A binder for this NIPSNAP domain-containing protein from Pseudomonadota faces a mixed chemical problem. The site sets charged side chains among aliphatic and aromatic ones, and covering it strips water from both kinds. Burying the nonpolar groups is generally favorable, whereas buried charges need partners.

Target sequence: MFYEMRTYTIQIGKMQTYLKHFEENGLPVISRYTTLVGWWYTEIGELNQVIHIWAYESLDERIKKRTALYQDPDWLEGFVPIAFPMLEKMESKLLMPAAFSPIK

Starting binder sequence: SEEEKEERLKYYIKKKLDEAQNAAEQLMMLRWRLKAAREEAKAEGGFITEEDLEEILKLLDEIMETIEKIDKAIDKVFKKVQQ

Computed backbone of the complex, before any changes:
Amino acid sequence: MFYEMRTYTIQIGKMQTYLKHFEENGLPVISRYTTLVGWWYTEIGELNQVIHIWAYESLDERIKKRTALYQDPDWLEGFVPIAFPMLEKMESKLLMPAAFSPIK
Amino acid sequence: SEEEKEERLKYYIKKKLDEAQNAAEQLMMLRWRLKAAREEAKAEGGFITEEDLEEILKLLDEIMETIEKIDKAIDKVFKKVQQ
Repeated sequence: MFYEMRTYTIQIGKMQTYLKHFEENGLPVISRYTTLVGWWYTEIGELNQVIHIWAYESLDERIKKRTALYQDPDWLEGFVPIAFPMLEKMESKLLMPAAFSPIK
Repeated sequence: SEEEKEERLKYYIKKKLDEAQNAAEQLMMLRWRLKAAREEAKAEGGFITEEDLEEILKLLDEIMETIEKIDKAIDKVFKKVQQ
């Protein structure tokens, strides 16, 4: 499996609003294209961050599925216009699992 | 081998296409952030005016149009290297 870890910095005071909006309007849409491995928000340390990991079969599949996601009006018109103003920073890393990882 | 070199090049190109998609997404986020800032400036009536932000937003709209052309070009290249 090929994994993507996304780290977003959420505007101060917007975490609960972002989580609710994602759960209601983002997750159902993005789940059409990719598989959620886990979703976390920071409790201690560098606060106001969400960290979430997605699984793809390959880099080819990520490119295809992400292209399709950004052509979906439920994403572009239903999720993005409310979600993206709440983001201060958006980072992405593409990951391969180590042999000893319980998730492979 | 020549086959190994070709596969490495295809994979390298796919990585760059993915990086370009991520960059486009970053610009989309910035555009929406600035749109929200413009609306806040209207509501607050503060020292930053709608005009102050409008020029930047216009330039970002032009960039988004160019990104659409880049996205189409990326899709065309991706289809070639996928085959």

The binder is a helical miniprotein of 83 residues that meets the target mainly through its first helix. All structures and effects on binding are computed, not measured. Each mutant is made from, and compared with, the best design so far, called the template.

## Mutant 1: positions 11 and 25

Tyr11→Arg/Glu25→Asp ranks worse than the starting design. In the template, binder Tyr11 rests against target Leu59, while binder Glu25 forms salt bridges with target Arg6 and Arg66 and a hydrogen bond with Tyr70. The mutant has no reliable modelled placement. Aspartate may be too short to reach those partners, but the change at position 11 could also contribute.

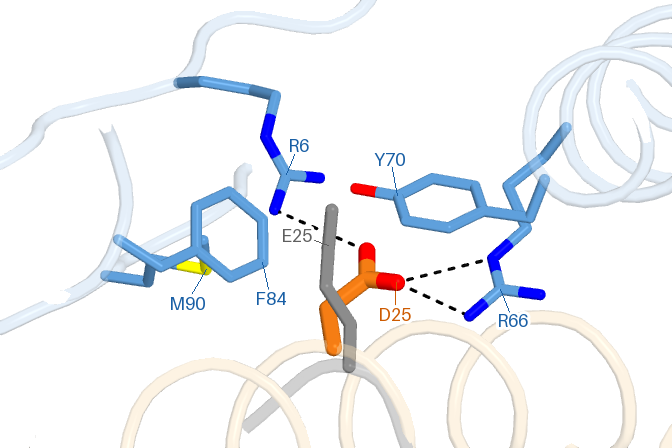
Glu25→Asp, with the old side chain gray, the new one orange, and target Arg6, Arg66 and Tyr70 blue. In every panel, a dashed line is a polar contact in that particular model; some don't hold up in repeat predictions, and the text doesn't count them.

## Mutant 2: positions 29 and 33

Met29→Ile/Arg33→Met is predicted to weaken binding. Binder Met29 lies across target Phe84, Leu87, Lys89 and Met90, and binder Arg33 pairs with target Glu88 while hydrogen bonding to the nearby backbone. The mutant cannot be positioned with confidence. Methionine lacks arginine's polar groups, and branched isoleucine is less adaptable than methionine, so either change could be costly.

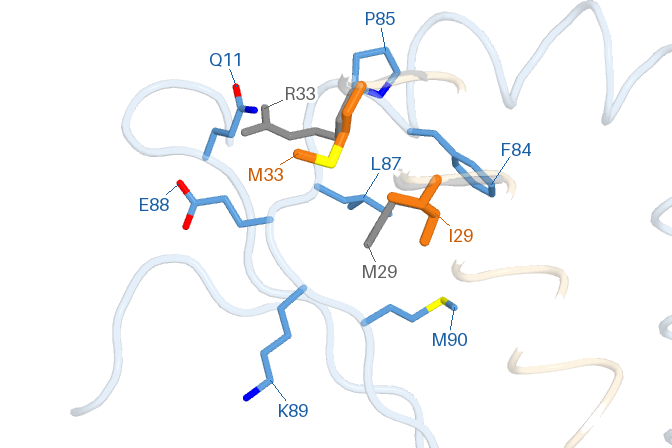
Met29→Ile/Arg33→Met beside target Phe84, Leu87, Glu88 and Met90.

## Mutant 3: positions 22 and 25

Asn22→Gln/Glu25→Trp ranks far worse. Binder Asn22 hydrogen bonds to target Arg62 and Arg66, so both changes fall opposite the arginine cluster. No dependable complex emerges. A plausible reading is that tryptophan crowds the site while removing its countercharge, although the longer glutamine may also fit poorly.

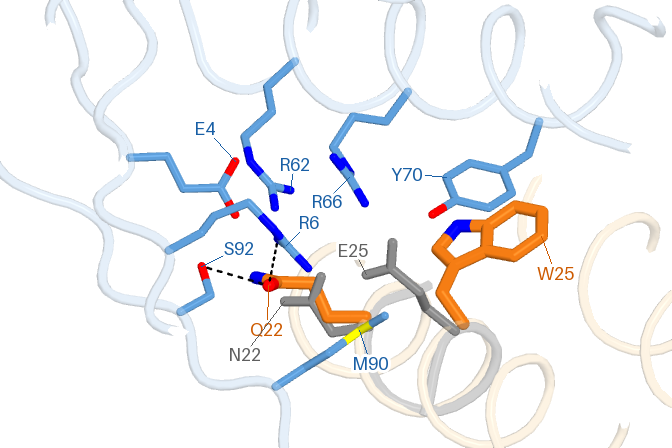
Asn22→Gln/Glu25→Trp with target Arg6, Arg62, Arg66 and Tyr70.

## Mutant 4: positions 25 and 78

Glu25→Asp/Phe78→Tyr is predicted to bind far more weakly. Phe78, on the binder's second helix, lies against target Asp60, Ile63 and Lys64. Tyrosine adds a hydroxyl there, while aspartate again shortens the acid facing the arginines. The mutant's geometry is uncertain, and the loss cannot be divided between the changes.

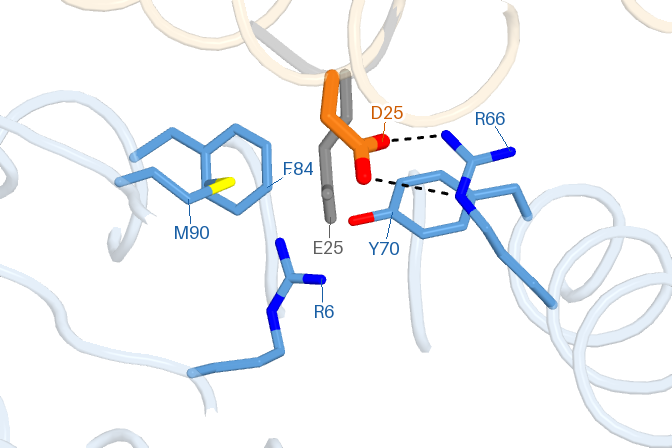
Glu25→Asp among target Arg6, Arg66, Tyr70, Phe84 and Met90.

## Mutant 5: positions 17 and 28

Leu17→Ile/Met28→Leu is predicted to bind more tightly and becomes the template. Binder Leu17 has no persistent partner, whereas Ile17 reaches target Ile63. Binder Leu28 keeps methionine's contacts with target Tyr70, Val80 and Phe84, giving up Leu76. Nearby, binder Gln21 gains a hydrogen bond to target Arg62. Better nonpolar fit may explain the gain, but neither change is tested alone.

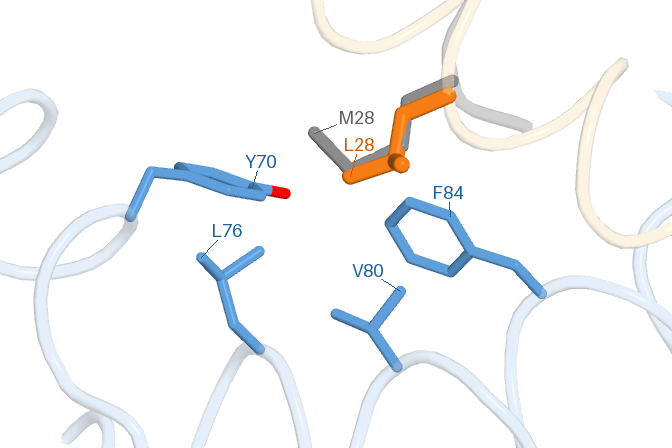
Met28→Leu against target Tyr70, Leu76, Val80 and Phe84.

## Mutant 6: position 25

With Glu25→Leu, the modelled interface deteriorates. Leucine still touches target Arg66 and Tyr70, but the salt bridges to Arg6 and Arg66 and the hydrogen bond to Tyr70 disappear. This change stands alone, so it gives direct evidence for the glutamate's value. Covering the arginines without supplying a countercharge is the likely penalty.

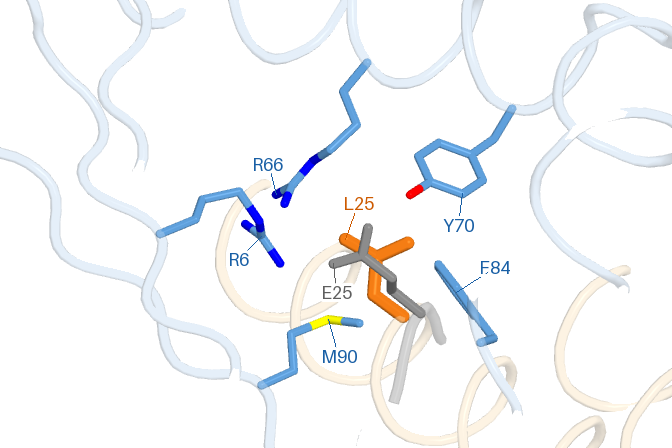
Glu25→Leu facing target Arg6, Arg66 and Tyr70.

## Mutant 7: positions 28 and 78

Leu28→Val/Phe78→Ile underperforms in silico. Binder Val28 retains target Phe84 but no longer reaches Tyr70 or Val80, and binder Ile78 loses the ring's steady contact with target Asp60, Ile63 and Lys64. Both replacements remain hydrophobic, which suggests that the problem is reach: a nonpolar side chain must also span the gap.

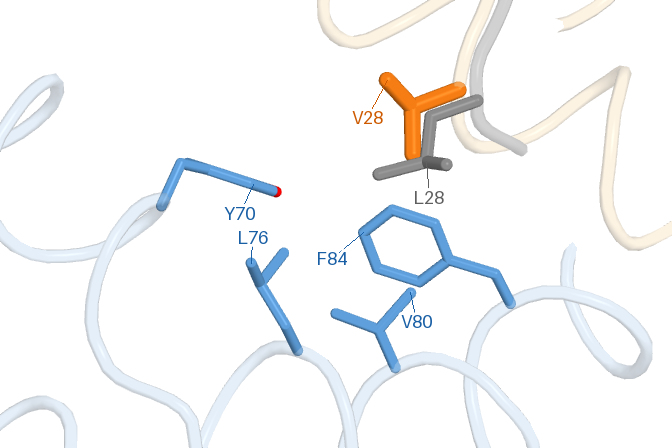
Leu28→Val near target Tyr70, Val80 and Phe84.

## Mutant 8: positions 17 and 78

Ile17→Phe/Phe78→Tyr ranks worse than the template. Despite its size, binder Phe17 only grazes target Ile63. Binder Tyr78 gains a hydrogen bond to target Asp60 but loses Lys64, and the contact between binder Lys14 and target Ile63 also goes. The new hydrogen bond apparently fails to repay the poorer packing.

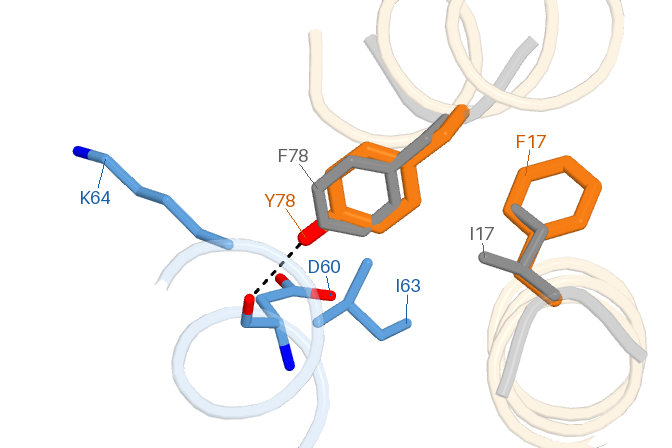
Ile17→Phe/Phe78→Tyr around target Asp60, Ile63 and Lys64.

## Mutant 9: positions 18 and 78

Asp18→Phe/Phe78→Leu leaves predicted binding about the same, so the template stays. Binder Phe18 gives up aspartate's salt bridge with target Arg62 but spreads over Glu4, Leu59, Arg62 and Leu94. Binder Leu78 keeps only target Ile63. A gain at one position may cancel a loss at the other, or both changes may be neutral.

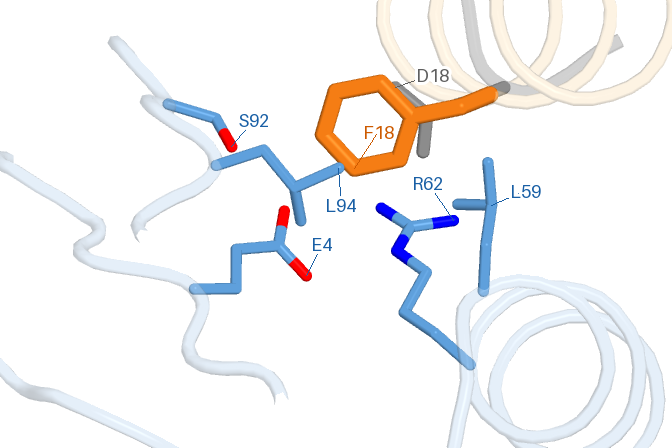
Asp18→Phe with target Glu4, Leu59, Arg62 and Leu94.

## Mutant 10: position 33

Arg33→Leu is predicted to weaken binding greatly. The template's arginine forms a salt bridge with target Glu88 and donates a hydrogen bond to the backbone of Leu87. A leucine side chain can do neither. Although the mutant yields no trustworthy arrangement to inspect, so large an effect from one change suggests that these polar contacts anchor this end of the helix.

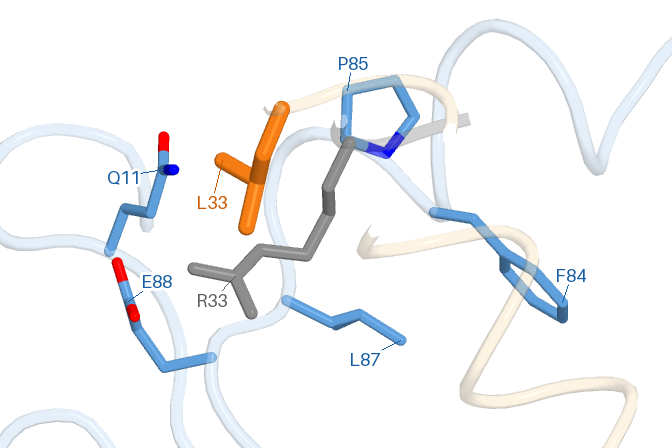
Arg33→Leu, overlaid on the template's pose, near target Pro85, Leu87 and Glu88.

## Mutant 11: position 14

Lys14→Leu ranks about level with the template and is not carried forward. Leucine preserves the contacts with target Leu59, Asp60 and Ile63 but cannot form the salt bridge to Asp60. Lysine's hydrocarbon stem may therefore supply much of its value here. A salt bridge seen in a structure is not necessarily indispensable.

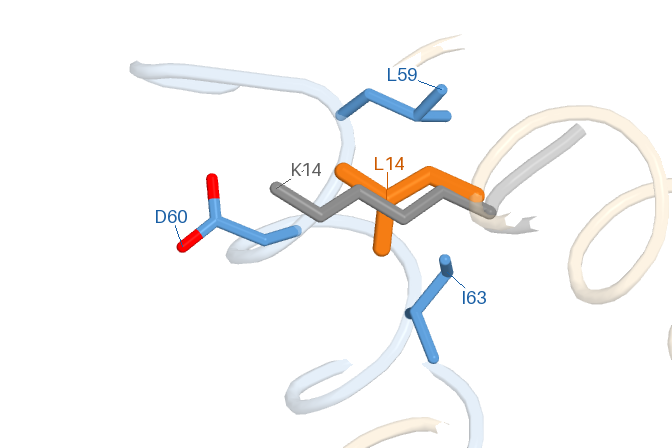
Lys14→Leu beside target Leu59, Asp60 and Ile63.

## Mutant 12: position 14

The Lys14→Asp mutant is predicted to bind more weakly. Aspartate touches the same target residues, but brings a negative charge close to target Asp60. Since neutral leucine is tolerated, repulsion between the acids is a likelier explanation than the loss of the positive charge.

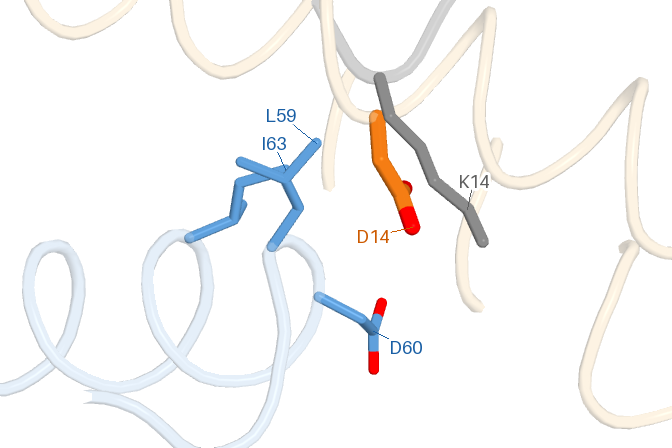
Lys14→Asp with target Leu59, Asp60 and Ile63.

## Mutant 13: positions 14 and 29

Lys14→Arg/Met29→Leu underperforms the template in silico. Binder Arg14 keeps the salt bridge to target Asp60, and binder Leu29 still meets target Phe84, Leu87 and Met90, so the local contacts do not explain the result. Elsewhere, binder Gln21 and Arg33 lose hydrogen bonds to target Arg62 and Leu87, respectively, perhaps reflecting a small shift of the helix.

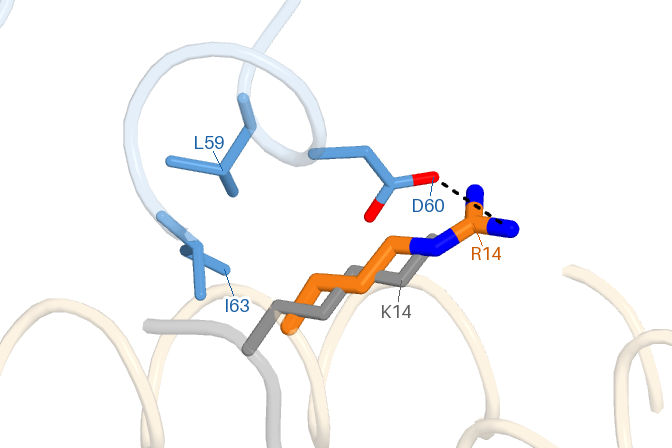
Lys14→Arg next to target Leu59, Asp60 and Ile63.

## Mutant 14: position 17

Ile17→Trp ranks far worse. The template's isoleucine sits against target Ile63, whereas the mutant finds no convincing position on the target. The rigid indole is probably too bulky for this space, a reading consistent with the earlier mutant carrying phenylalanine here.

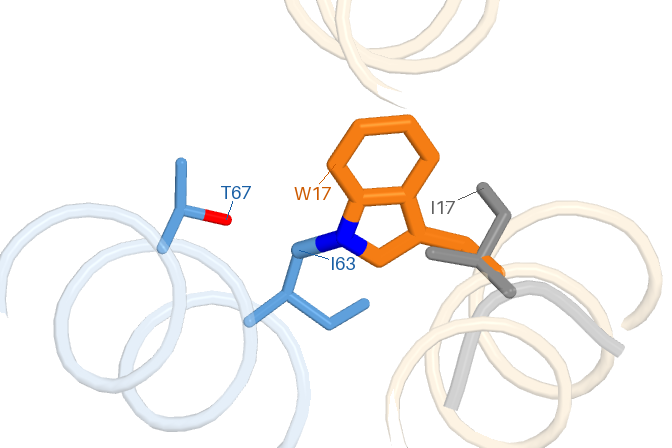
Ile17→Trp near target Ile63 and Thr67.

## Mutant 15: positions 25 and 78

For Glu25→His/Phe78→Leu, predicted binding is far weaker, and the structure of the complex is left unresolved. Histidine is mostly neutral at physiological pH and cannot replace a carboxylate between target Arg6 and Arg66. Binder Leu78 also appears in mutant 9 without a net loss, so suspicion falls mainly on the histidine, though Phe18 may have compensated in that case.

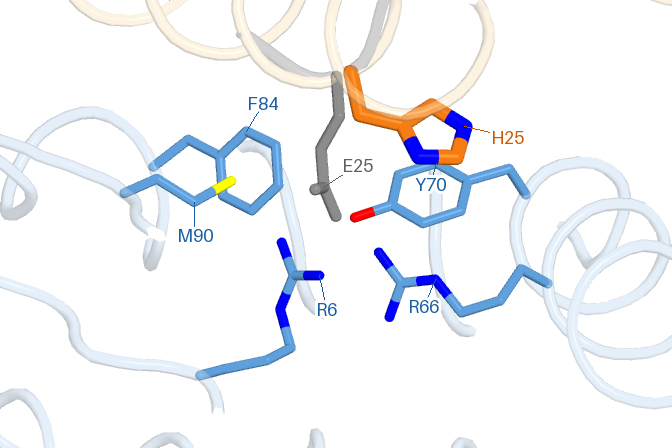
Glu25→His among target Arg6, Arg66 and Tyr70.

## Mutant 16: position 18

Asp18→Ile is predicted to strengthen binding greatly and joins the template. The salt bridge to target Arg62 is lost, but isoleucine nestles among Leu59, Arg62, Ile63 and Leu94. Elsewhere, binder Trp32 regains contact with target Phe84, binder Arg33 hydrogen bonds to the backbone of target Glu88, and the backbone of binder Gln83 bonds to target Asp60.

Despite the arginine, the surroundings of position 18 are largely nonpolar, so burying hydrocarbon probably pays better than desolvating an acid. Compare position 25, where a similar exchange has the opposite outcome.

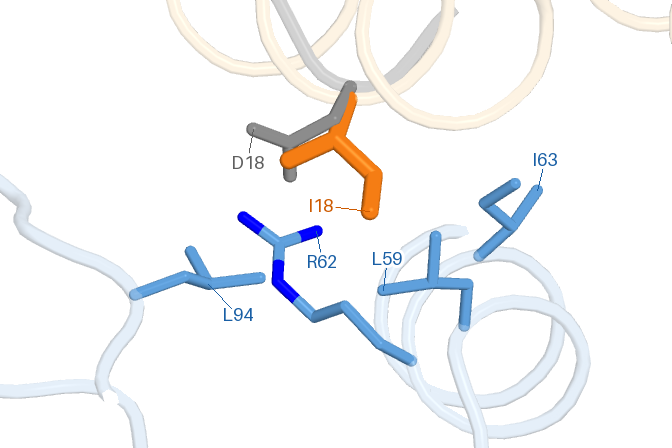
Asp18→Ile amid target Leu59, Arg62, Ile63 and Leu94.

## Mutant 17: position 21

With Gln21→Tyr, the modelled interface deteriorates sharply. Glutamine hydrogen bonds to target Arg62, Thr67 and the backbone of Ile63, its amide serving as both donor and acceptor. Tyrosine makes none of these bonds and merely brushes Ile63 and Thr67. Its ring presumably holds the hydroxyl too far from the network.

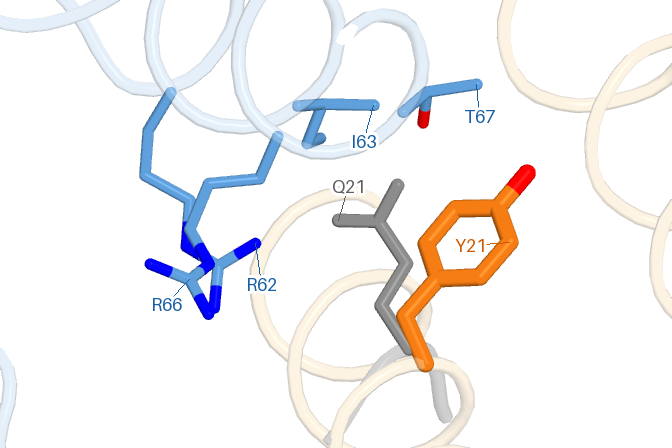
Gln21→Tyr with target Arg62, Ile63, Arg66 and Thr67.

## Mutant 18: position 11

Tyr11→Glu makes little difference to predicted binding, and the template keeps its tyrosine. Glutamate loses contact with target Phe2 but retains Leu59, which binder Lys15 now touches as well. Tolerance of such different chemistry suggests that this position at the rim contributes little.

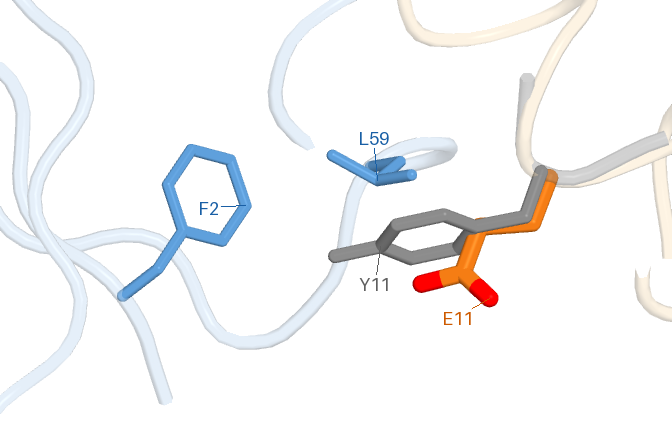
Tyr11→Glu beside target Phe2 and Leu59.

## The best design and what the site favors

Mutant 16 is the best overall. It carries Leu17→Ile/Asp18→Ile/Met28→Leu, ranks far better than the starting design, and has a confidently modelled interface.

Final sequence: SEEEKEERLKYYIKKKIIEAQNAAEQLLMLRWRLKAAREEAKAEGGFITEEDLEEILKLLDEIMETIEKIDKAIDKVFKKVQQ

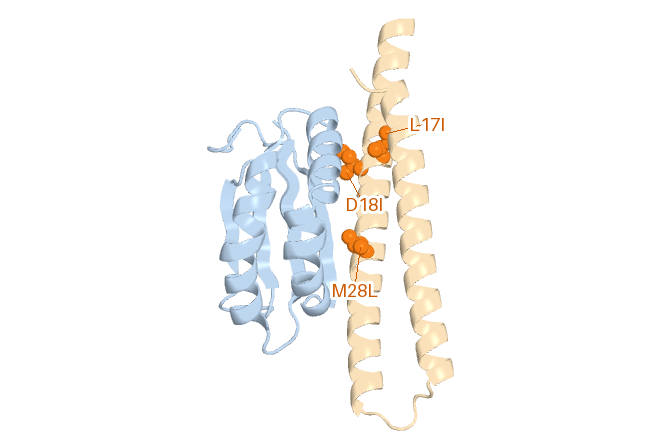
The whole final complex, with the target pale blue, the binder pale orange, and binder Ile17, Ile18 and Leu28 as orange spheres.

The predictions favor a helix with precisely placed polar anchors: Glu25 facing target Arg6, Arg66 and Tyr70, Gln21 linking target Arg62 and Thr67, and Arg33 holding target Glu88 and the adjacent backbone. Around these they favor nonpolar side chains of fitting size, most clearly isoleucine at 18. Ile17 and Leu28 are supported as a pair. Binder Met29 and Trp32 cover the patch around target Phe84, and binder Phe78 reaches target Ile63, although their individual contributions are not isolated.

Binder position 11 tolerates glutamate, and position 14 accepts lysine or leucine. The predictions argue against replacing the polar anchors, placing an acid at 14 beside target Asp60, or putting a bulky ring at 17, and, less certainly, against shortening the side chains at 28 and 78.